# Changing an antibody Fv against the advillin headpiece

The target is the headpiece (HP) domain of rat advillin.

Target sequence: ESGPKYYPVEVLLKSQDQELPEDVDPTKKENYLSERDFVSVFGITRGQFVSLPGWKQLQLKKEAGLF

Starting Fv, with heavy (HC) and light (LC) chains each numbered sequentially: VH: EVQLVESGGGLVQPGGSLRLSCAASGFIFLVHKMNWVRQAPGKGLEWVGEIGGLGNDATTHYAESVKGRFTISRDDSKNSLYLQMNSLKTEDTAVYYCARFGAIVPVSPNNKHARPPWGQGTTVTVSS VL: DIVMTQTPLSLSVTPGQPASISCKSSQSLLKEYDEYKLNWVLQKPGQSPQRLIYEASNRASGVPDRFSGSGSGTDFTLKISRVEAEDVGVYYCMQDLDLVTFGQGTKLEIK

Every structure here is modelled, and every verdict on binding is a prediction drawn from the modelled interface, not a measurement.

## Round 1: HC I104F and LC Y33F

With HC I104F in CDR-H3 and LC Y33F in CDR-L1, the design ranks about the same as the starting Fv, our reference. One change swaps a branched side chain for an aromatic ring, and the other removes a hydroxyl. Neither Fv has a reliable placement on the target, so there are no contacts to compare. Changes carry forward only when they improve on the reference, and these are dropped.

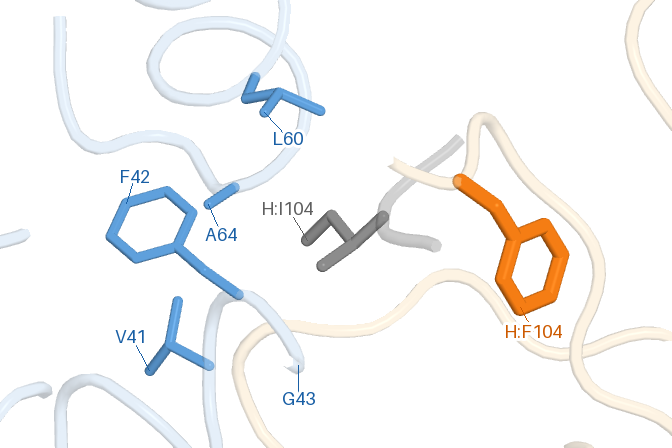
HC I104F near target V41, F42 and L60, with the old side chain gray, the new one orange and target residues blue. The close-ups each come from a single predicted structure, whose polar contacts are dashed; only those that persist from model to model count as bonds in the text.

## Round 2: HC I104K

HC I104K is predicted to bind worse. Lysine puts a positive charge where isoleucine offers only hydrocarbon. This part of CDR-H3 may prefer a nonpolar side chain, though the docking is too uncertain to show why.

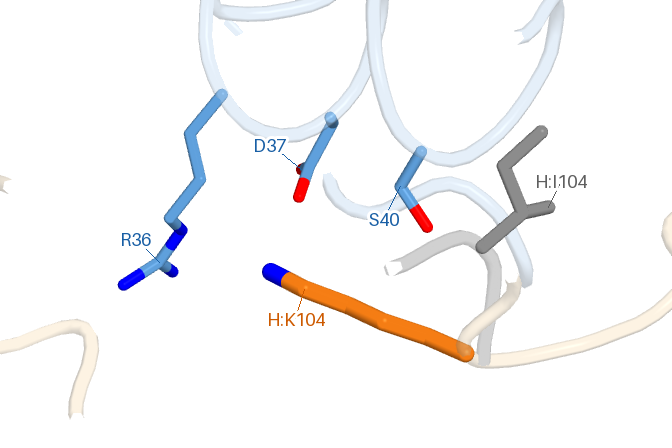
HC I104K with target R36, D37 and S40, the old binder superposed on the new pose.

## Round 3: HC H32M

HC H32M, in CDR-H1, ranks worse. A polar ring capable of hydrogen bonding becomes a flexible, nonpolar chain. With no dependable pose before or after, the loss cannot be traced to a contact.

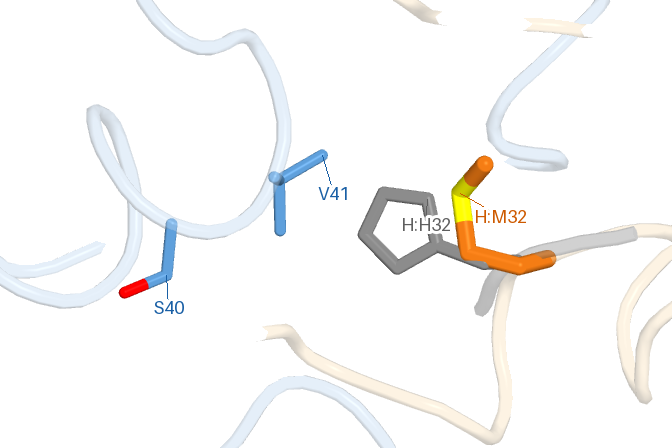
HC H32M beside target S40 and V41.

## Round 4: HC I28L and HC N111S

Together, HC I28L and HC N111S are predicted to be neutral. The first moves a side-chain branch in CDR-H1, and the second shortens a polar residue in CDR-H3. The Fv still finds no well-defined position on the target.

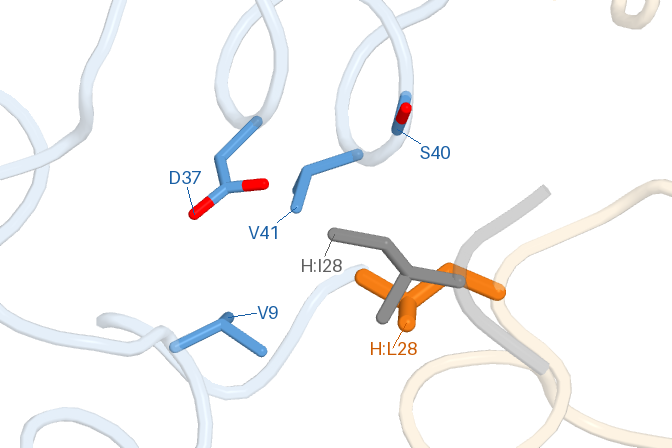
HC I28L with target V9, D37, S40 and V41.

## Round 5: HC L30N, HC N56Q, HC P106Y and LC E35Q

Combining HC L30N, HC N56Q, HC P106Y and LC E35Q gives a poorer predicted binder. The set makes CDR-H1 more polar, lengthens an amide in CDR-H2, removes a rigid proline from CDR-H3 and neutralizes a charge in CDR-L1. The pose remains unresolved, and no single change can be blamed.

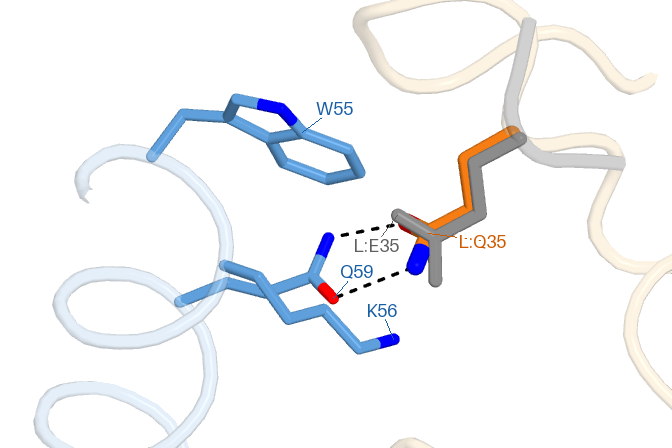
LC E35Q with target W55, K56 and Q59.

## Round 6: HC G55H, HC N56R, LC K31N and LC E32L

The design carrying HC G55H, HC N56R, LC K31N and LC E32L is inferior by the score. CDR-H2 gains bulk and positive charge, while CDR-L1 loses two charged side chains. There are no trustworthy contacts to tell us which matters.

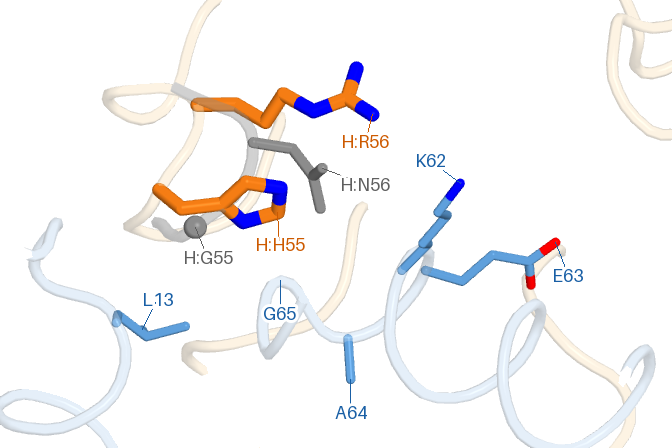
HC G55H and HC N56R near target L13 and K62 through G65.

## Round 7: HC V107F

HC V107F leaves the ranking essentially unchanged. This CDR-H3 position appears to tolerate a larger hydrophobic group, but the ring does not settle the Fv into a clear binding mode.

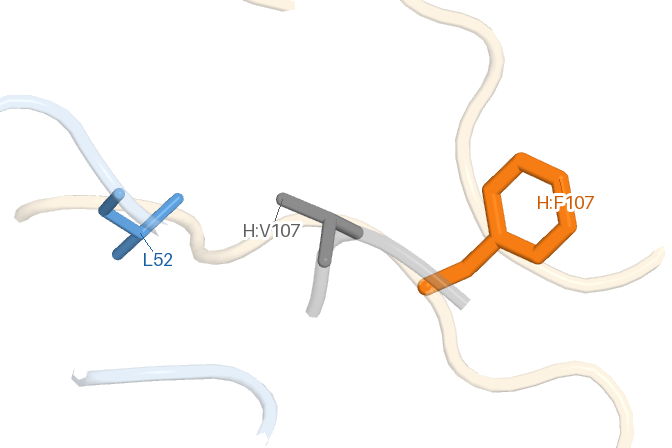
HC V107F beside target L52.

## Round 8: HC A103V

HC A103V is predicted to be deleterious. Valine branches close to the backbone and could restrict the shape of CDR-H3, although the uncertain pose offers no confirmation. The starting Fv remains the reference.

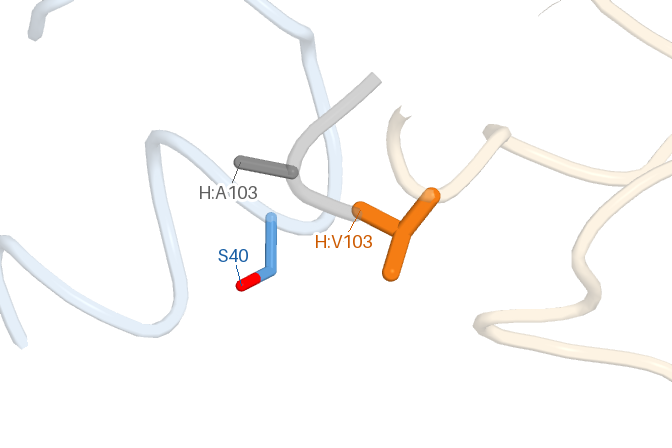
HC A103V with target S40, the old binder superposed on the new pose.

## Round 9: HC I104V and LC E35Q

Pairing HC I104V with LC E35Q produces a design that ranks better, and an interpretable interface appears. LC Q35 lies against target W55 and hydrogen bonds to target Q59. The shortened HC V104 only grazes target K56 and L60.

A neutral amide can both donate and accept hydrogen bonds, and it costs less to bury beside a tryptophan than a carboxylate does. That is a plausible explanation, but neither change is tested alone, and LC E35Q was also in the losing set of round 5. Both changes enter the new reference.

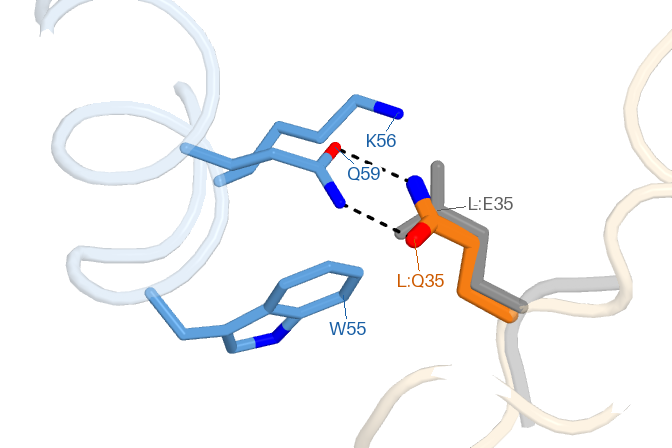
LC E35Q alongside target W55, K56 and Q59.

## Round 10: HC H32Q, HC N56H, HC A103F and LC Y33H

HC H32Q, HC N56H, HC A103F and LC Y33H together make a better predicted binder. Positions that lacked a consistent partner now reach the target: HC H56 hydrogen bonds to the backbone of target K62, and HC F103 rests on target E63 and A64. LC H33 keeps a ring against target W55, as the tyrosine did. HC Q32 stays peripheral, brushing target V41 where histidine brushed both S40 and V41.

The unchanged LC E32 also gains packing against target W55 and a hydrogen bond to target Q59. The broader interface probably explains the gain, but the credit belongs to the set. All four changes carry forward.

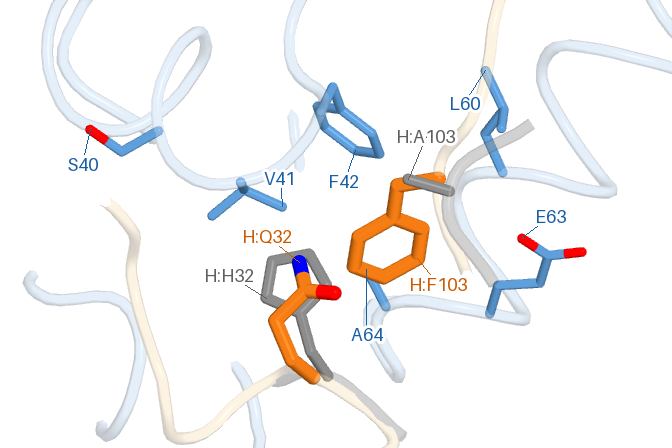
HC A103F and HC H32Q with target S40, V41, F42, L60, E63 and A64.

## Round 11: HC L54K, HC F103A, HC P116A and LC K31Y

With HC L54K, HC F103A, HC P116A and LC K31Y, the design ranks level with the reference. HC K54 preserves leucine's contact with target L13, presumably through its hydrocarbon stem. HC A103 keeps target E63 but loses A64, and LC Y31 only skims target Q59, where lysine packed. HC position 116 has no lasting target contact either way.

Elsewhere, HC L30 reaches target L13, while HC D57 and the HC G55 backbone hydrogen bond to target S15. HC I28 loses target V41, and LC E32 loses target W55. Gains and losses may cancel, and the reference stands.

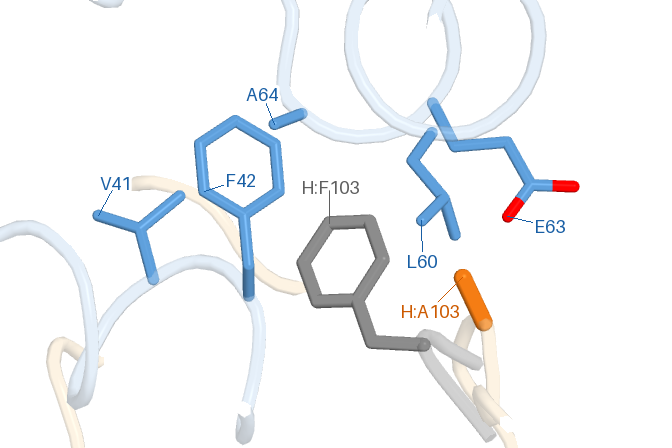
HC F103A with target V41, F42, L60, E63 and A64.

## Round 12: HC G55K

HC G55K ranks worse. Glycine has only glancing contact with target L13 and G65, whereas lysine presses against target G65 and hydrogen bonds to the backbone of target F67. HC L30, V31 and F103 also gain packing on target L13, A64 and L60, respectively.

However, neighboring HC H56 loses its hydrogen bond to the target K62 backbone, HC I28 leaves target D37, and HC V105 leaves target L60. Glycine may permit a loop shape that lysine disturbs. New contacts alone do not make a better design, and the change is dropped.

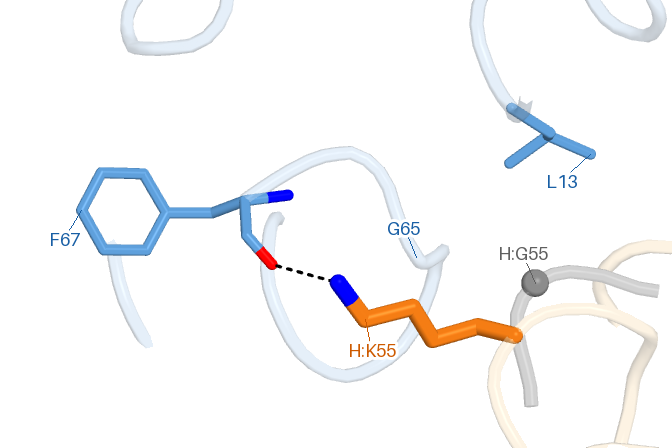
HC G55K with target L13, G65 and F67.

## Round 13: HC L54W and LC E55Q

The pair HC L54W and LC E55Q is predicted to bind far worse. In the reference, HC L54 sits against target L13, and LC E55 in CDR-L2 forms a salt bridge with target K56. After the changes, the Fv no longer docks reliably. Tryptophan may be too broad for a site that accepts leucine or lysine, and glutamine lacks the charge for a salt bridge. Either or both could be responsible, and neither is kept.

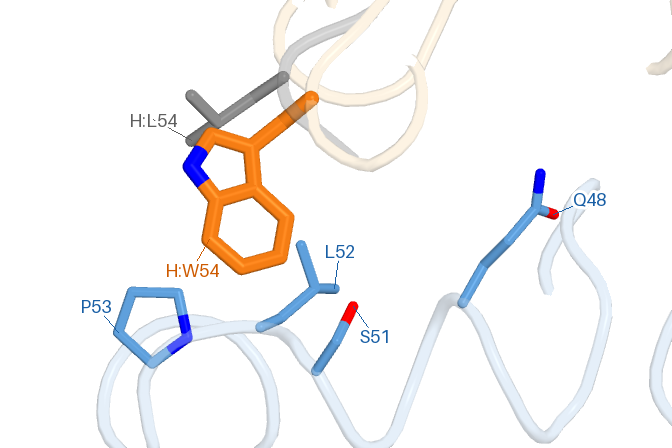
HC L54W with target Q48, S51, L52 and P53, the old binder superposed on the new pose.

## Round 14: HC I28L

On its own, HC I28L is superior by the score. Isoleucine contacts target V9, D37, S40 and V41, and leucine retains all but D37. HC L54 also gains packing against target E10. Moving the branch farther from the backbone may fit the target's valines better and subtly reseat the heavy chain.

The same change was part of a neutral pair in round 4, before the Fv had a defined pose, so its value seems to depend on the surrounding sequence. It joins the reference.

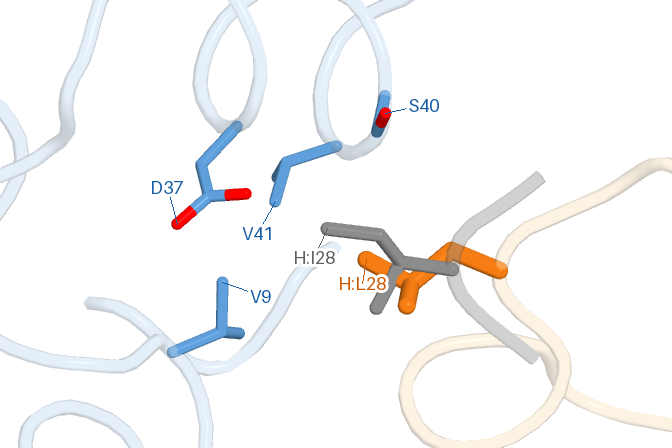
HC I28L among target V9, D37, S40 and V41.

## Round 15: HC F103N

HC F103N is predicted to be neutral. Phenylalanine covers target L60, E63 and A64. Asparagine gives up A64, keeps the others and adds hydrogen bonds to target Q59 and E63. Farther along CDR-H3, HC V105 meets target L52, HC V107 meets target Q48, and HC N111 hydrogen bonds to the target G43 backbone. These interactions seem to compensate for the missing ring, but the reference keeps HC F103.

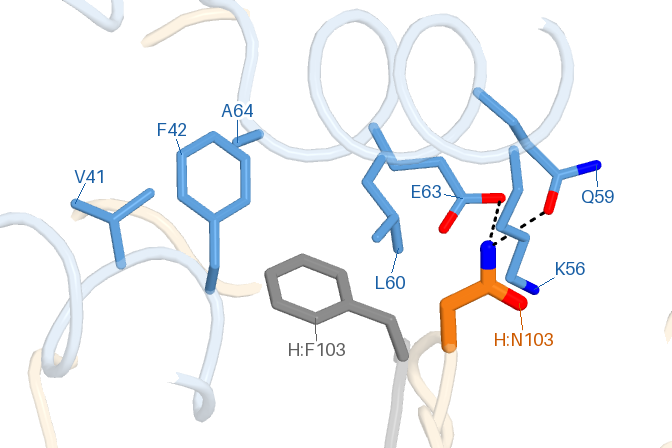
HC F103N with target residues including Q59, L60, E63 and A64.

## Round 16: HC L30I and LC K31Y

HC L30I with LC K31Y ranks slightly worse. HC I30 retains leucine's contact with target E10 and adds L13, while LC position 31 remains at the fringe of target Q59. HC V31 gains target L13, and the HC F103 backbone hydrogen bonds to target E63.

Meanwhile, HC L54 loses target E10. HC H56 now leans on target E63, but gives up its hydrogen bond to that residue's backbone and its packing on target G65. A less favorable seating of CDR-H2 could explain the small decline. Neither change is retained.

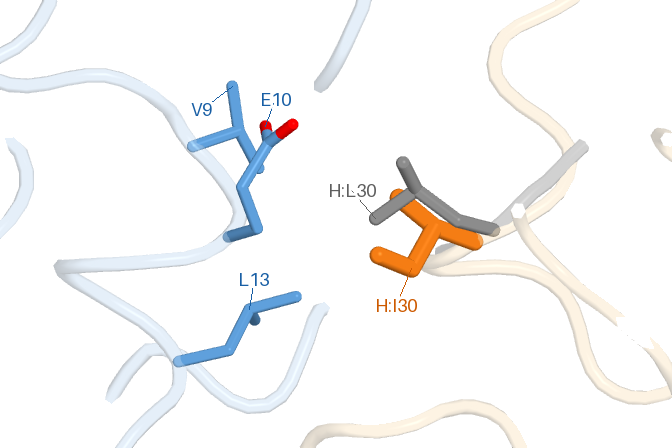
HC L30I with target V9, E10 and L13.

## Round 17: HC D57T, HC V105A, LC E32W and LC Q35H

HC D57T, HC V105A, LC E32W and LC Q35H yield a far poorer predicted binder, whose placement becomes uncertain. In the reference, HC D57 hydrogen bonds to target S15, LC E32 and Q35 hydrogen bond to target Q59, and LC E32 also lies against target W55. HC V105 has no persistent partner.

Putting bulky rings into CDR-L1 may disrupt the polar network around target Q59, though the heavy-chain changes could also contribute. The set is discarded.

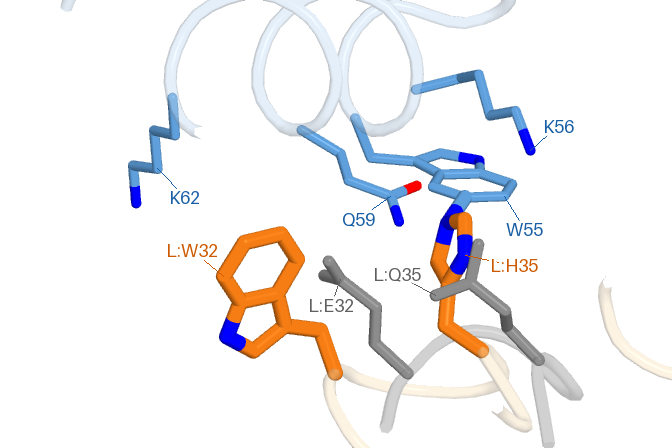
LC Q35H and LC E32W with target W55, K56, Q59 and K62.

## The final design

The best design comes from round 14. It carries HC I28L, H32Q, N56H, A103F and I104V, together with LC Y33H and E35Q. It ranks far better than the start, and its interface is predicted with moderate confidence.

Final sequence: VH: EVQLVESGGGLVQPGGSLRLSCAASGFLFLVQKMNWVRQAPGKGLEWVGEIGGLGHDATTHYAESVKGRFTISRDDSKNSLYLQMNSLKTEDTAVYYCARFGFVVPVSPNNKHARPPWGQGTTVTVSS VL: DIVMTQTPLSLSVTPGQPASISCKSSQSLLKEHDQYKLNWVLQKPGQSPQRLIYEASNRASGVPDRFSGSGSGTDFTLKISRVEAEDVGVYYCMQDLDLVTFGQGTKLEIK

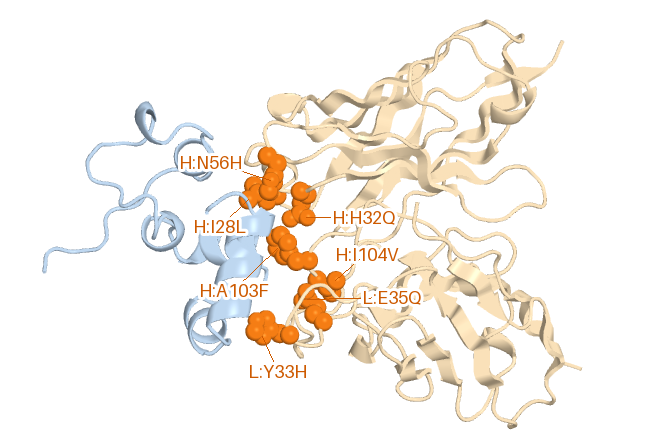
The whole final complex, with the target pale blue, the binder pale orange and side chains that differ from the start as orange spheres.

## What this target wants from a binder

On the heavy chain, the predictions favor medium-sized aliphatic side chains against target V9, E10, L13, S40 and V41. HC L28 has the clearest support, since it improves the ranking as a lone change. HC L30 and L54 complete this surface, and lysine appears tolerable at HC position 54.

CDR-H2 supplies polar contacts, with HC H56 bonding to the backbone of target K62 and E63, and HC D57 to target S15. HC position 103 is more permissive: beside target L60 and E63, aromatic phenylalanine and hydrogen-bonding asparagine rank alike.

On the light chain, the predictions favor hydrogen-bonding LC E32 and Q35 around target Q59, a ring at LC position 33 against target W55, and acidic LC E55 opposite target K56. These preferences come from grouped changes, so each is less certain individually.

The predictions argue against lysine in place of HC G55 and against changes that cost HC H56 its hold on the target backbone. Above all, they disfavor combinations that add bulky rings at the interface while altering the salt bridge or the partners of target Q59.